Interviewer: The target is a response regulator receiver domain-containing protein from Kriegella, possibly just one domain of it.

Target: MKKVETVYIIDDDEIAIFCIKKSLKQIAFCDNLIIFNDGITALDHFVKLAKNNIKSSSIIFLDINMPEMSGWHFLEELKNISGNEAGKDGIYVMSSSLDVADIEKVHNNSLATKFLPKPVTSALLLDIF

Starting nanobody: EVQLQASGGGFVQPGGSLRLSCAASGSTSGLRSIGWFRQAPGKEREFVSAIVFTGKDLSYYADSVKGRFTISRDNSKNTVYLQMNSLRAEDTATYYCAPGGRSSSRTSPRYWGQGTQVTVSS

Predicted complex (target, then binder):
Amino acid sequence: MKKVETVYIIDDDEIAIFCIKKSLKQIAFCDNLIIFNDGITALDHFVKLAKNNIKSSSIIFLDINMPEMSGWHFLEELKNISGNEAGKDGIYVMSSSLDVADIEKVHNNSLATKFLPKPVTSALLLDIF
Amino acid sequence: EVQLQASGGGFVQPGGSLRLSCAASGSTSGLRSIGWFRQAPGKEREFVSAIVFTGKDLSYYADSVKGRFTISRDNSKNTVYLQMNSLRAEDTATYYCAPGGRSSSRTSPRYWGQGTQVTVSS
Repeated sequence: MKKVETVYIIDDDEIAIFCIKKSLKQIAFCDNLIIFNDGITALDHFVKLAKNNIKSSSIIFLDINMPEMSGWHFLEELKNISGNEAGKDGIYVMSSSLDVADIEKVHNNSLATKFLPKPVTSALLLDIF
Repeated sequence: EVQLQASGGGFVQPGGSLRLSCAASGSTSGLRSIGWFRQAPGKEREFVSAIVFTGKDLSYYADSVKGRFTISRDNSKNTVYLQMNSLRAEDTATYYCAPGGRSSSRTSPRYWGQGTQVTVSS
């Protein structure tokens, strides 16, 4: 499996974050792992990267259900960043629920790659990558 | 709204054991995981263990407790247990249980509750 340079986790749930971190570590998925506990802070980070023309490979694991800024709102804002390179290797949208409407929204979103049910395990990651 | 109450703390000598309980009450239908956290005086809260409710529950442990602590669930009682074996002085802390997923505010005293004190000392 080819390593991804940077992985971002955007999720306010400390349990979910720990699960994903452990799964990524078990399969040596990436060189850099960056965690944001909310969409607003994550968005500010990506705006800065775009302004500075920083281009690198990255994957984003994005939770739908976050306070303040939902994953859906985050995707809309990310789409509007001129020069954005964040998530070029994939944006994987996570949810604890198997709501068909949410799954369809992911499939119809221009930025999102795939819906992932929580918990995100190493087995799930190996299945996809 | 779900309410979680931690209990079962106490005094124990190094090498001893304790079992903590996290009882869930109120609106539990959306509860998908429960985690144990601890905070020693002057330190930040840290993750200890979690159980995620899938068909065959998945258990997670911080490296510092792996092999010594076991998390489990009693499906009929809406209760999660943390069996703590081979306790060490550095395990001394107030232990809290909290639900996974989005909640009102993680800085709120109501979110964390009172916790249960574990003291490991000779």

How does the binder sit?

Designer: The structures are predictions, and every judgment of binding is computed from them, not measured. Numbering runs sequentially along each chain. The binder's Ser33, Phe37 and Ala50 surround the target's helical Ile15, while Phe47 and Tyr60 cover target Phe18. CDR2 rests on target Pro119, Arg32 hydrogen-bonds to the target's Ser96 backbone, and CDR3 reaches target Asp12, Asp13 and Asn65.

Interviewer: What does the first step, V52Y/R102D, do?

Designer: It is predicted to strengthen binding. In CDR2, Val52 touches only target Pro119, whereas Tyr52 also reaches Ile15, plausibly because its ring spans these nonpolar surfaces. In CDR3, Asp102 largely gives up the arginine's contact with target Asn65. This step cannot separate their effects, and both mutations carry forward.

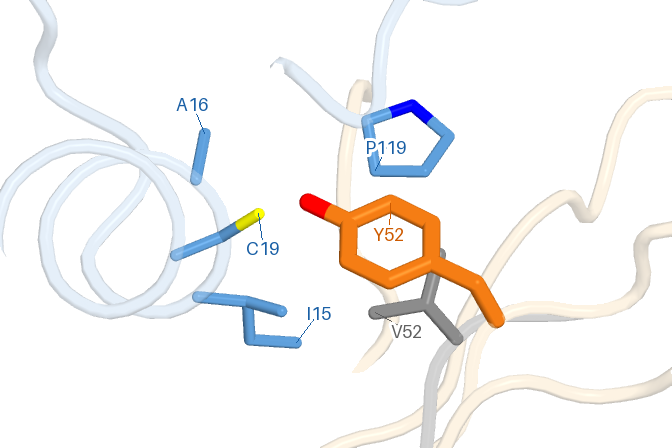
V52Y beside target Ile15, Ala16, Cys19 and Pro119, with the old side chain gray, the new one orange and target residues blue. The close-ups each come from a single predicted structure, whose polar contacts are dashed; some don't hold up in repeat predictions, and the text doesn't count them.

Interviewer: What about adding R32N/S103L?

Designer: That is expected to help, so both stay. Arg32 in CDR1 by now only grazes target Ser96, and the shorter Asn32 restores a hydrogen bond to its backbone. Position 103 has no stable contact either way. Nearby, binder Ser104 gains contact with target Asp13, though Arg106 loses its hydrogen bond to Asp12.

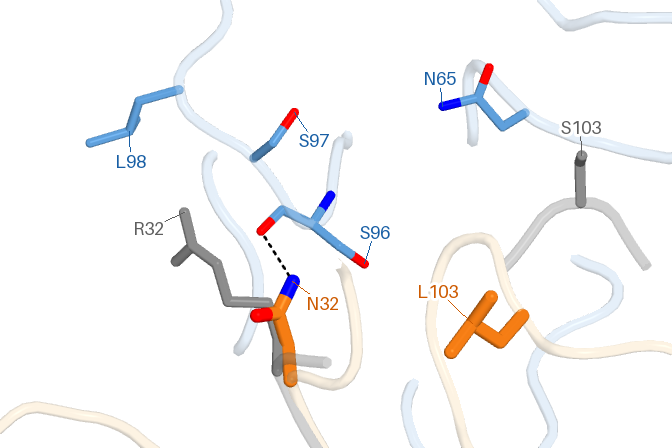
R32N/S103L with target Asn65, Ser96, Ser97 and Leu98.

Interviewer: And Y52L/S104Q?

Designer: This pair is computed to be strongly unfavorable. Leu52 touches target Cys19 and Pro119 but loses Ile15 and the tyrosine's hydrogen bond to the Ala16 backbone. Gln104 in CDR3 loses the serine's contacts with target Asp12 and Asp13, and Asn32 lets go of Ser96. Either mutation could be responsible.

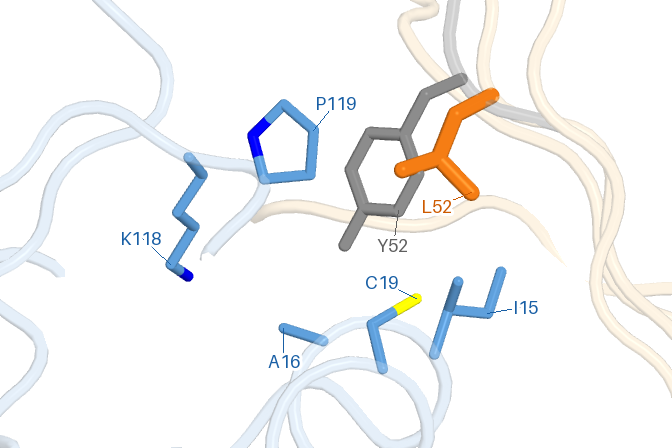
Y52L among target Ile15, Ala16, Cys19, Lys118 and Pro119.

Interviewer: How does G35P/S104I fare?

Designer: It is predicted to bind far more weakly, with no reliable placement on the target. Gly35 sits at the end of CDR1, just brushing target Ile15. Proline could distort the backbone there, and isoleucine lacks Ser104's hydrogen-bonding hydroxyl, but both explanations are inferences.

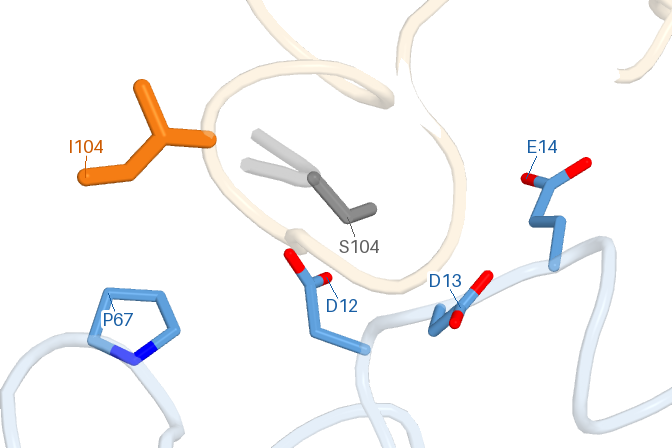
S104I laid onto the earlier pose, near target Asp12, Asp13, Glu14 and Pro67.

Interviewer: What happens with Y52R/L58I?

Designer: It is expected to hurt, and the binder sits differently. Arg52 leaves the target's Ile15 and Pro119 for salt bridges with Asp12, Asp13 and Asp63, also approaching the like-charged Lys118. Ile58 in CDR2 meets target Ser96, whereas the leucine skims Pro119 and Thr121. The new charge pairs apparently do not repay the lost packing.

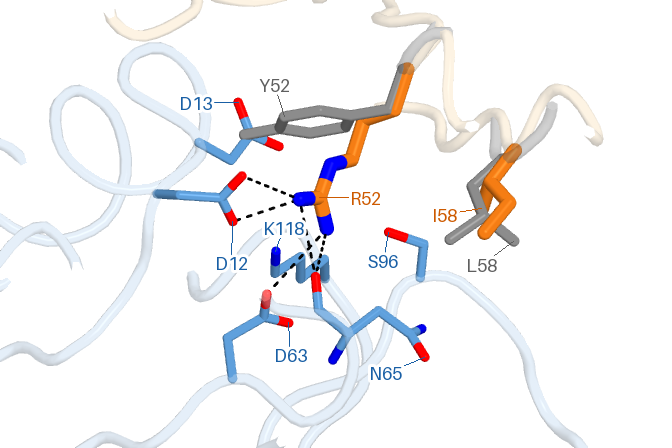
Y52R/L58I with the old binder laid onto the new pose, showing target Asp12, Asp13, Asp63, Asn65, Ser96 and Lys118.

Interviewer: What comes of N32Q/G35W?

Designer: The pair is predicted to weaken binding sharply, and no dependable pose emerges. Glutamine lengthens the side chain that bonds to target Ser96, while tryptophan puts a large ring where glycine lies beside target Ile15. Crowding is plausible, but neither mutation is isolated.

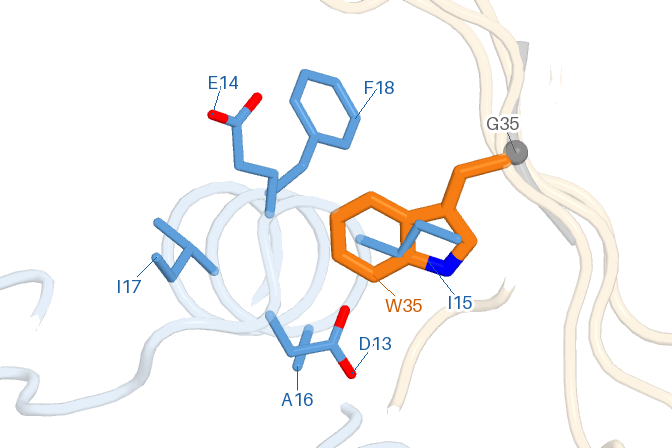
G35W laid onto the earlier pose, beside target residues Asp13 through Phe18.

Interviewer: And R106Y by itself?

Designer: It is computed to be unfavorable. Arg106 in CDR3 lies against the target's Asp12 and Asn37 and forms a salt bridge with Glu14. Tyrosine holds no lasting contact, which suggests that a flexible, positive side chain suits this acidic edge better than a neutral ring.

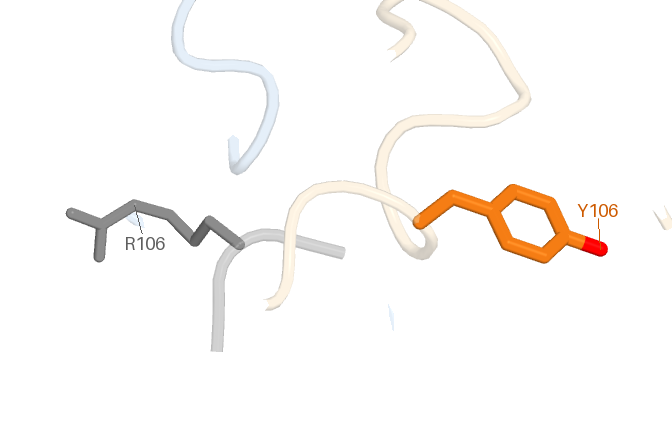
R106Y with the old binder laid onto the new pose, with no target residue near enough to draw.

Interviewer: What if it is combined, as Y52V/R106Y?

Designer: That is predicted to bind much more weakly than the best design so far. Tyr106 only skims target Asp12 and Pro67. Val52 keeps Pro119 but loses Ile15 and Ala16, and Asn32 loses its bond to Ser96. The drop exceeds that for R106Y alone, which argues that Tyr52 itself matters.

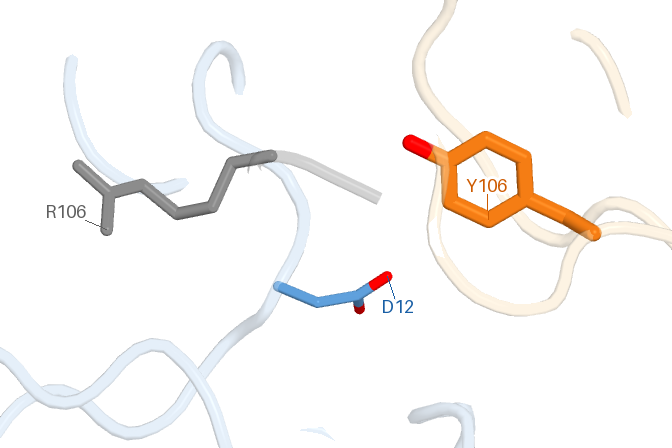
R106Y with the old binder laid onto the new pose, near target Asp12.

Interviewer: What does A98Y do?

Designer: It is predicted to strengthen binding and joins the best design so far. Ala98, at the base of CDR3, scarcely reaches target Ile15. Tyrosine lies against Glu14 and Ile15 and hydrogen-bonds to the backbone of Asp12 and Glu14. A ring with a polar tip seems to suit this mixed surface, even though Tyr52 loses its bond to target Ala16 and Ser104 its packing on Asp13.

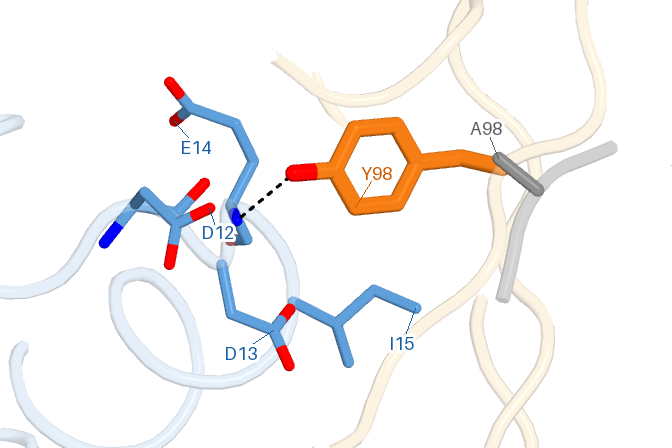
A98Y beside target Asp12, Asp13, Glu14 and Ile15.

Interviewer: How about N32Y/G35V?

Designer: It is expected to hurt badly, and the binder finds no convincing position. Tyrosine replaces the small amide bonded to target Ser96, and valine adds branched bulk beside target Ile15. Every replacement of Gly35 so far fares this way, suggesting little room there, although each comes with another mutation.

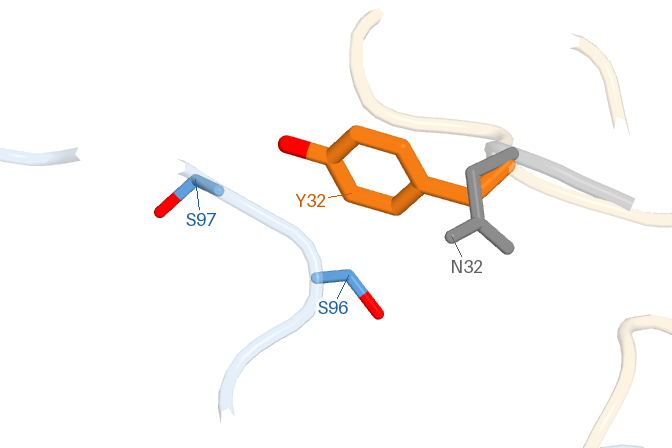
N32Y laid onto the earlier pose, near target Ser96 and Ser97.

Interviewer: And L103I/R106I?

Designer: Predicted binding is essentially unchanged, so neither is kept. Position 103 still has no firm contact. Ile106 merely brushes target Pro67, giving up the arginine's current salt bridge with Asp12 and hydrogen bond to the Asn65 backbone. Binder Ser104 gains a bond to Asp12, perhaps compensating. Arginine therefore looks dispensable in this design, which also differs from the R106Y variant in having Tyr98.

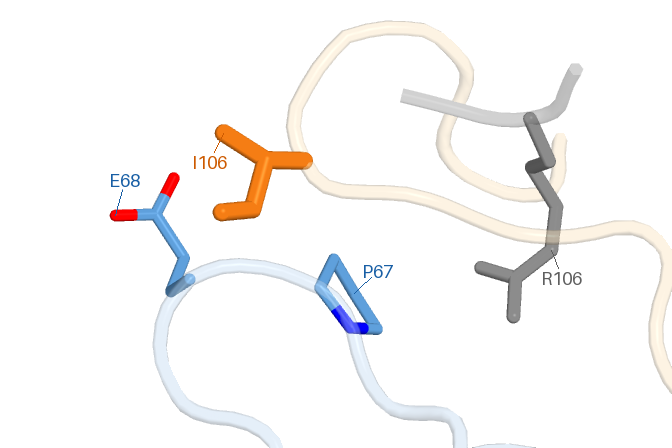
R106I with the old binder laid onto the new pose, near target Pro67 and Glu68.

Interviewer: What does D102N change?

Designer: It is computed to be about neutral, and Asp102 stays. The aspartate hydrogen-bonds to the target's Ser95 and Ser96 backbone but sits near the like-charged Asp63. Asparagine removes that repulsion and loses those bonds, keeping only contact with Asn65. The effects may cancel.

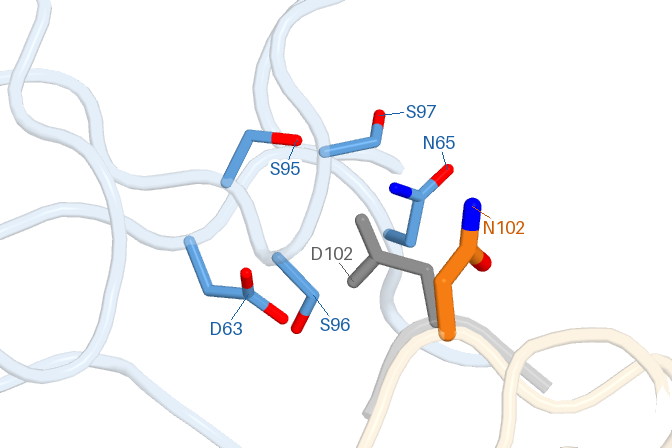
D102N among target Asp63, Asn65, Ser95, Ser96 and Ser97.

Interviewer: What about I34L/P109S?

Designer: The pair is expected to make little difference and is not adopted. Either side chain at 34 in CDR1 only grazes target Ile15, and neither residue at 109 in CDR3 consistently meets the target, so there seems little to gain or lose.

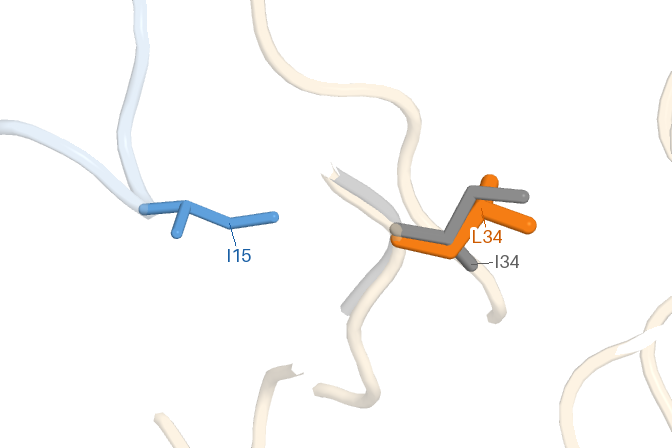
I34L near target Ile15.

Interviewer: And F53W/P109S?

Designer: It is predicted to bind about as well as the best design so far, which stands. Neither ring at 53 in CDR2 engages the target steadily, nor does Ser109. Binder Ser33 loses contact with target Ile15 at no evident cost.

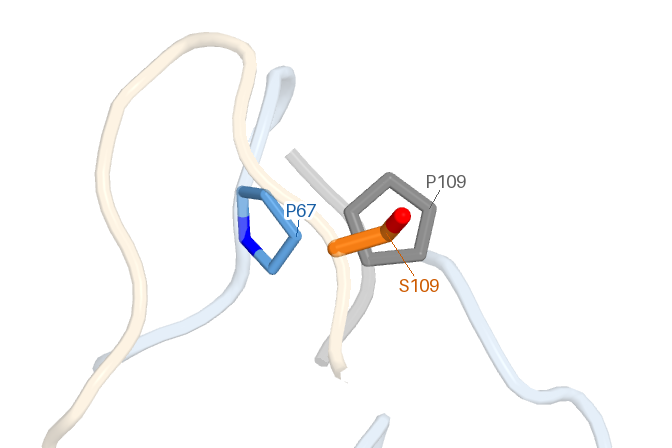
P109S near target Pro67.

Interviewer: How does S33F come out?

Designer: It is predicted to weaken binding greatly, leaving no trustworthy pose. Ser33 in CDR1 sits directly against target Ile15. Although phenylalanine is chemically a natural partner for isoleucine, there is probably no space for its ring.

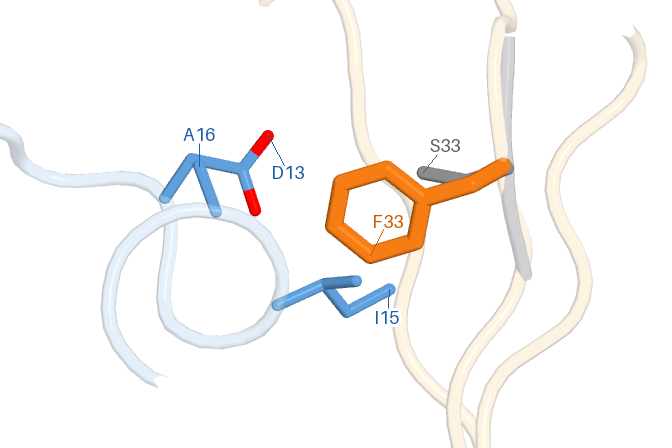
S33F laid onto the earlier pose, beside target Asp13, Ile15 and Ala16.

Interviewer: And S33H/Y52V?

Designer: That is computed to be highly unfavorable. His33 still touches target Ile15, but Val52 keeps only Pro119, losing the tyrosine's reach to Ile15 and Cys19. Asn32 also loses its bond to target Ser96. Both bulk at 33 and a smaller residue at 52 may contribute.

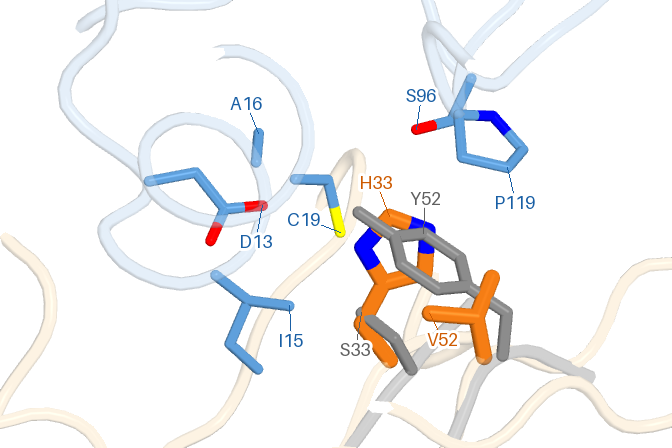
S33H/Y52V with target Asp13, Ile15, Ala16, Cys19, Ser96 and Pro119.

Interviewer: Which design is best overall?

Designer: The one from the A98Y step, carrying R32N/V52Y/A98Y/R102D/S103L. It is predicted to bind far more tightly than the start, with a confidently modelled interface.

Final sequence: EVQLQASGGGFVQPGGSLRLSCAASGSTSGLNSIGWFRQAPGKEREFVSAIYFTGKDLSYYADSVKGRFTISRDNSKNTVYLQMNSLRAEDTATYYCYPGGDLSSRTSPRYWGQGTQVTVSS

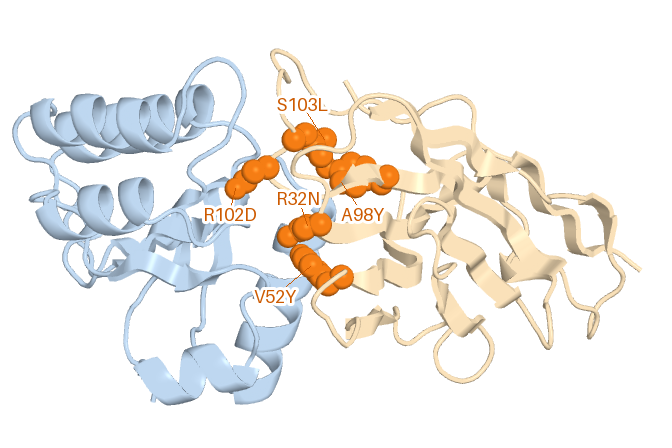
The final complex, with the target pale blue, the binder pale orange and side chains that differ from the start as orange spheres.

Interviewer: What does this target want from a binder?

Designer: The predictions favor enclosing the target's Ile15 with tyrosines at binder positions 52 and 98. Tyr52 extends to target Cys19 and Pro119, while Tyr98 adds hydrogen bonds to the target backbone. The binder's Phe37, Phe47, Ala50 and Tyr60 complete the packing along that helix.

At the polar rim, they favor binder Asn32 facing target Ser96, though its effect is never isolated, and accept aspartate or asparagine at 102. Binder Arg106 and Arg110 pair with the target's acidic Asp12 and Asp13 loop, but Arg106 appears replaceable. Binder positions 34, 53, 103 and 109 seem to tolerate the changes tried.

The predictions argue for keeping binder position 33 small and, less certainly, retaining Gly35 and Ser104. They disfavor tyrosine at 106, shrinking Tyr52, and trading its packing for salt bridges that come with a different pose.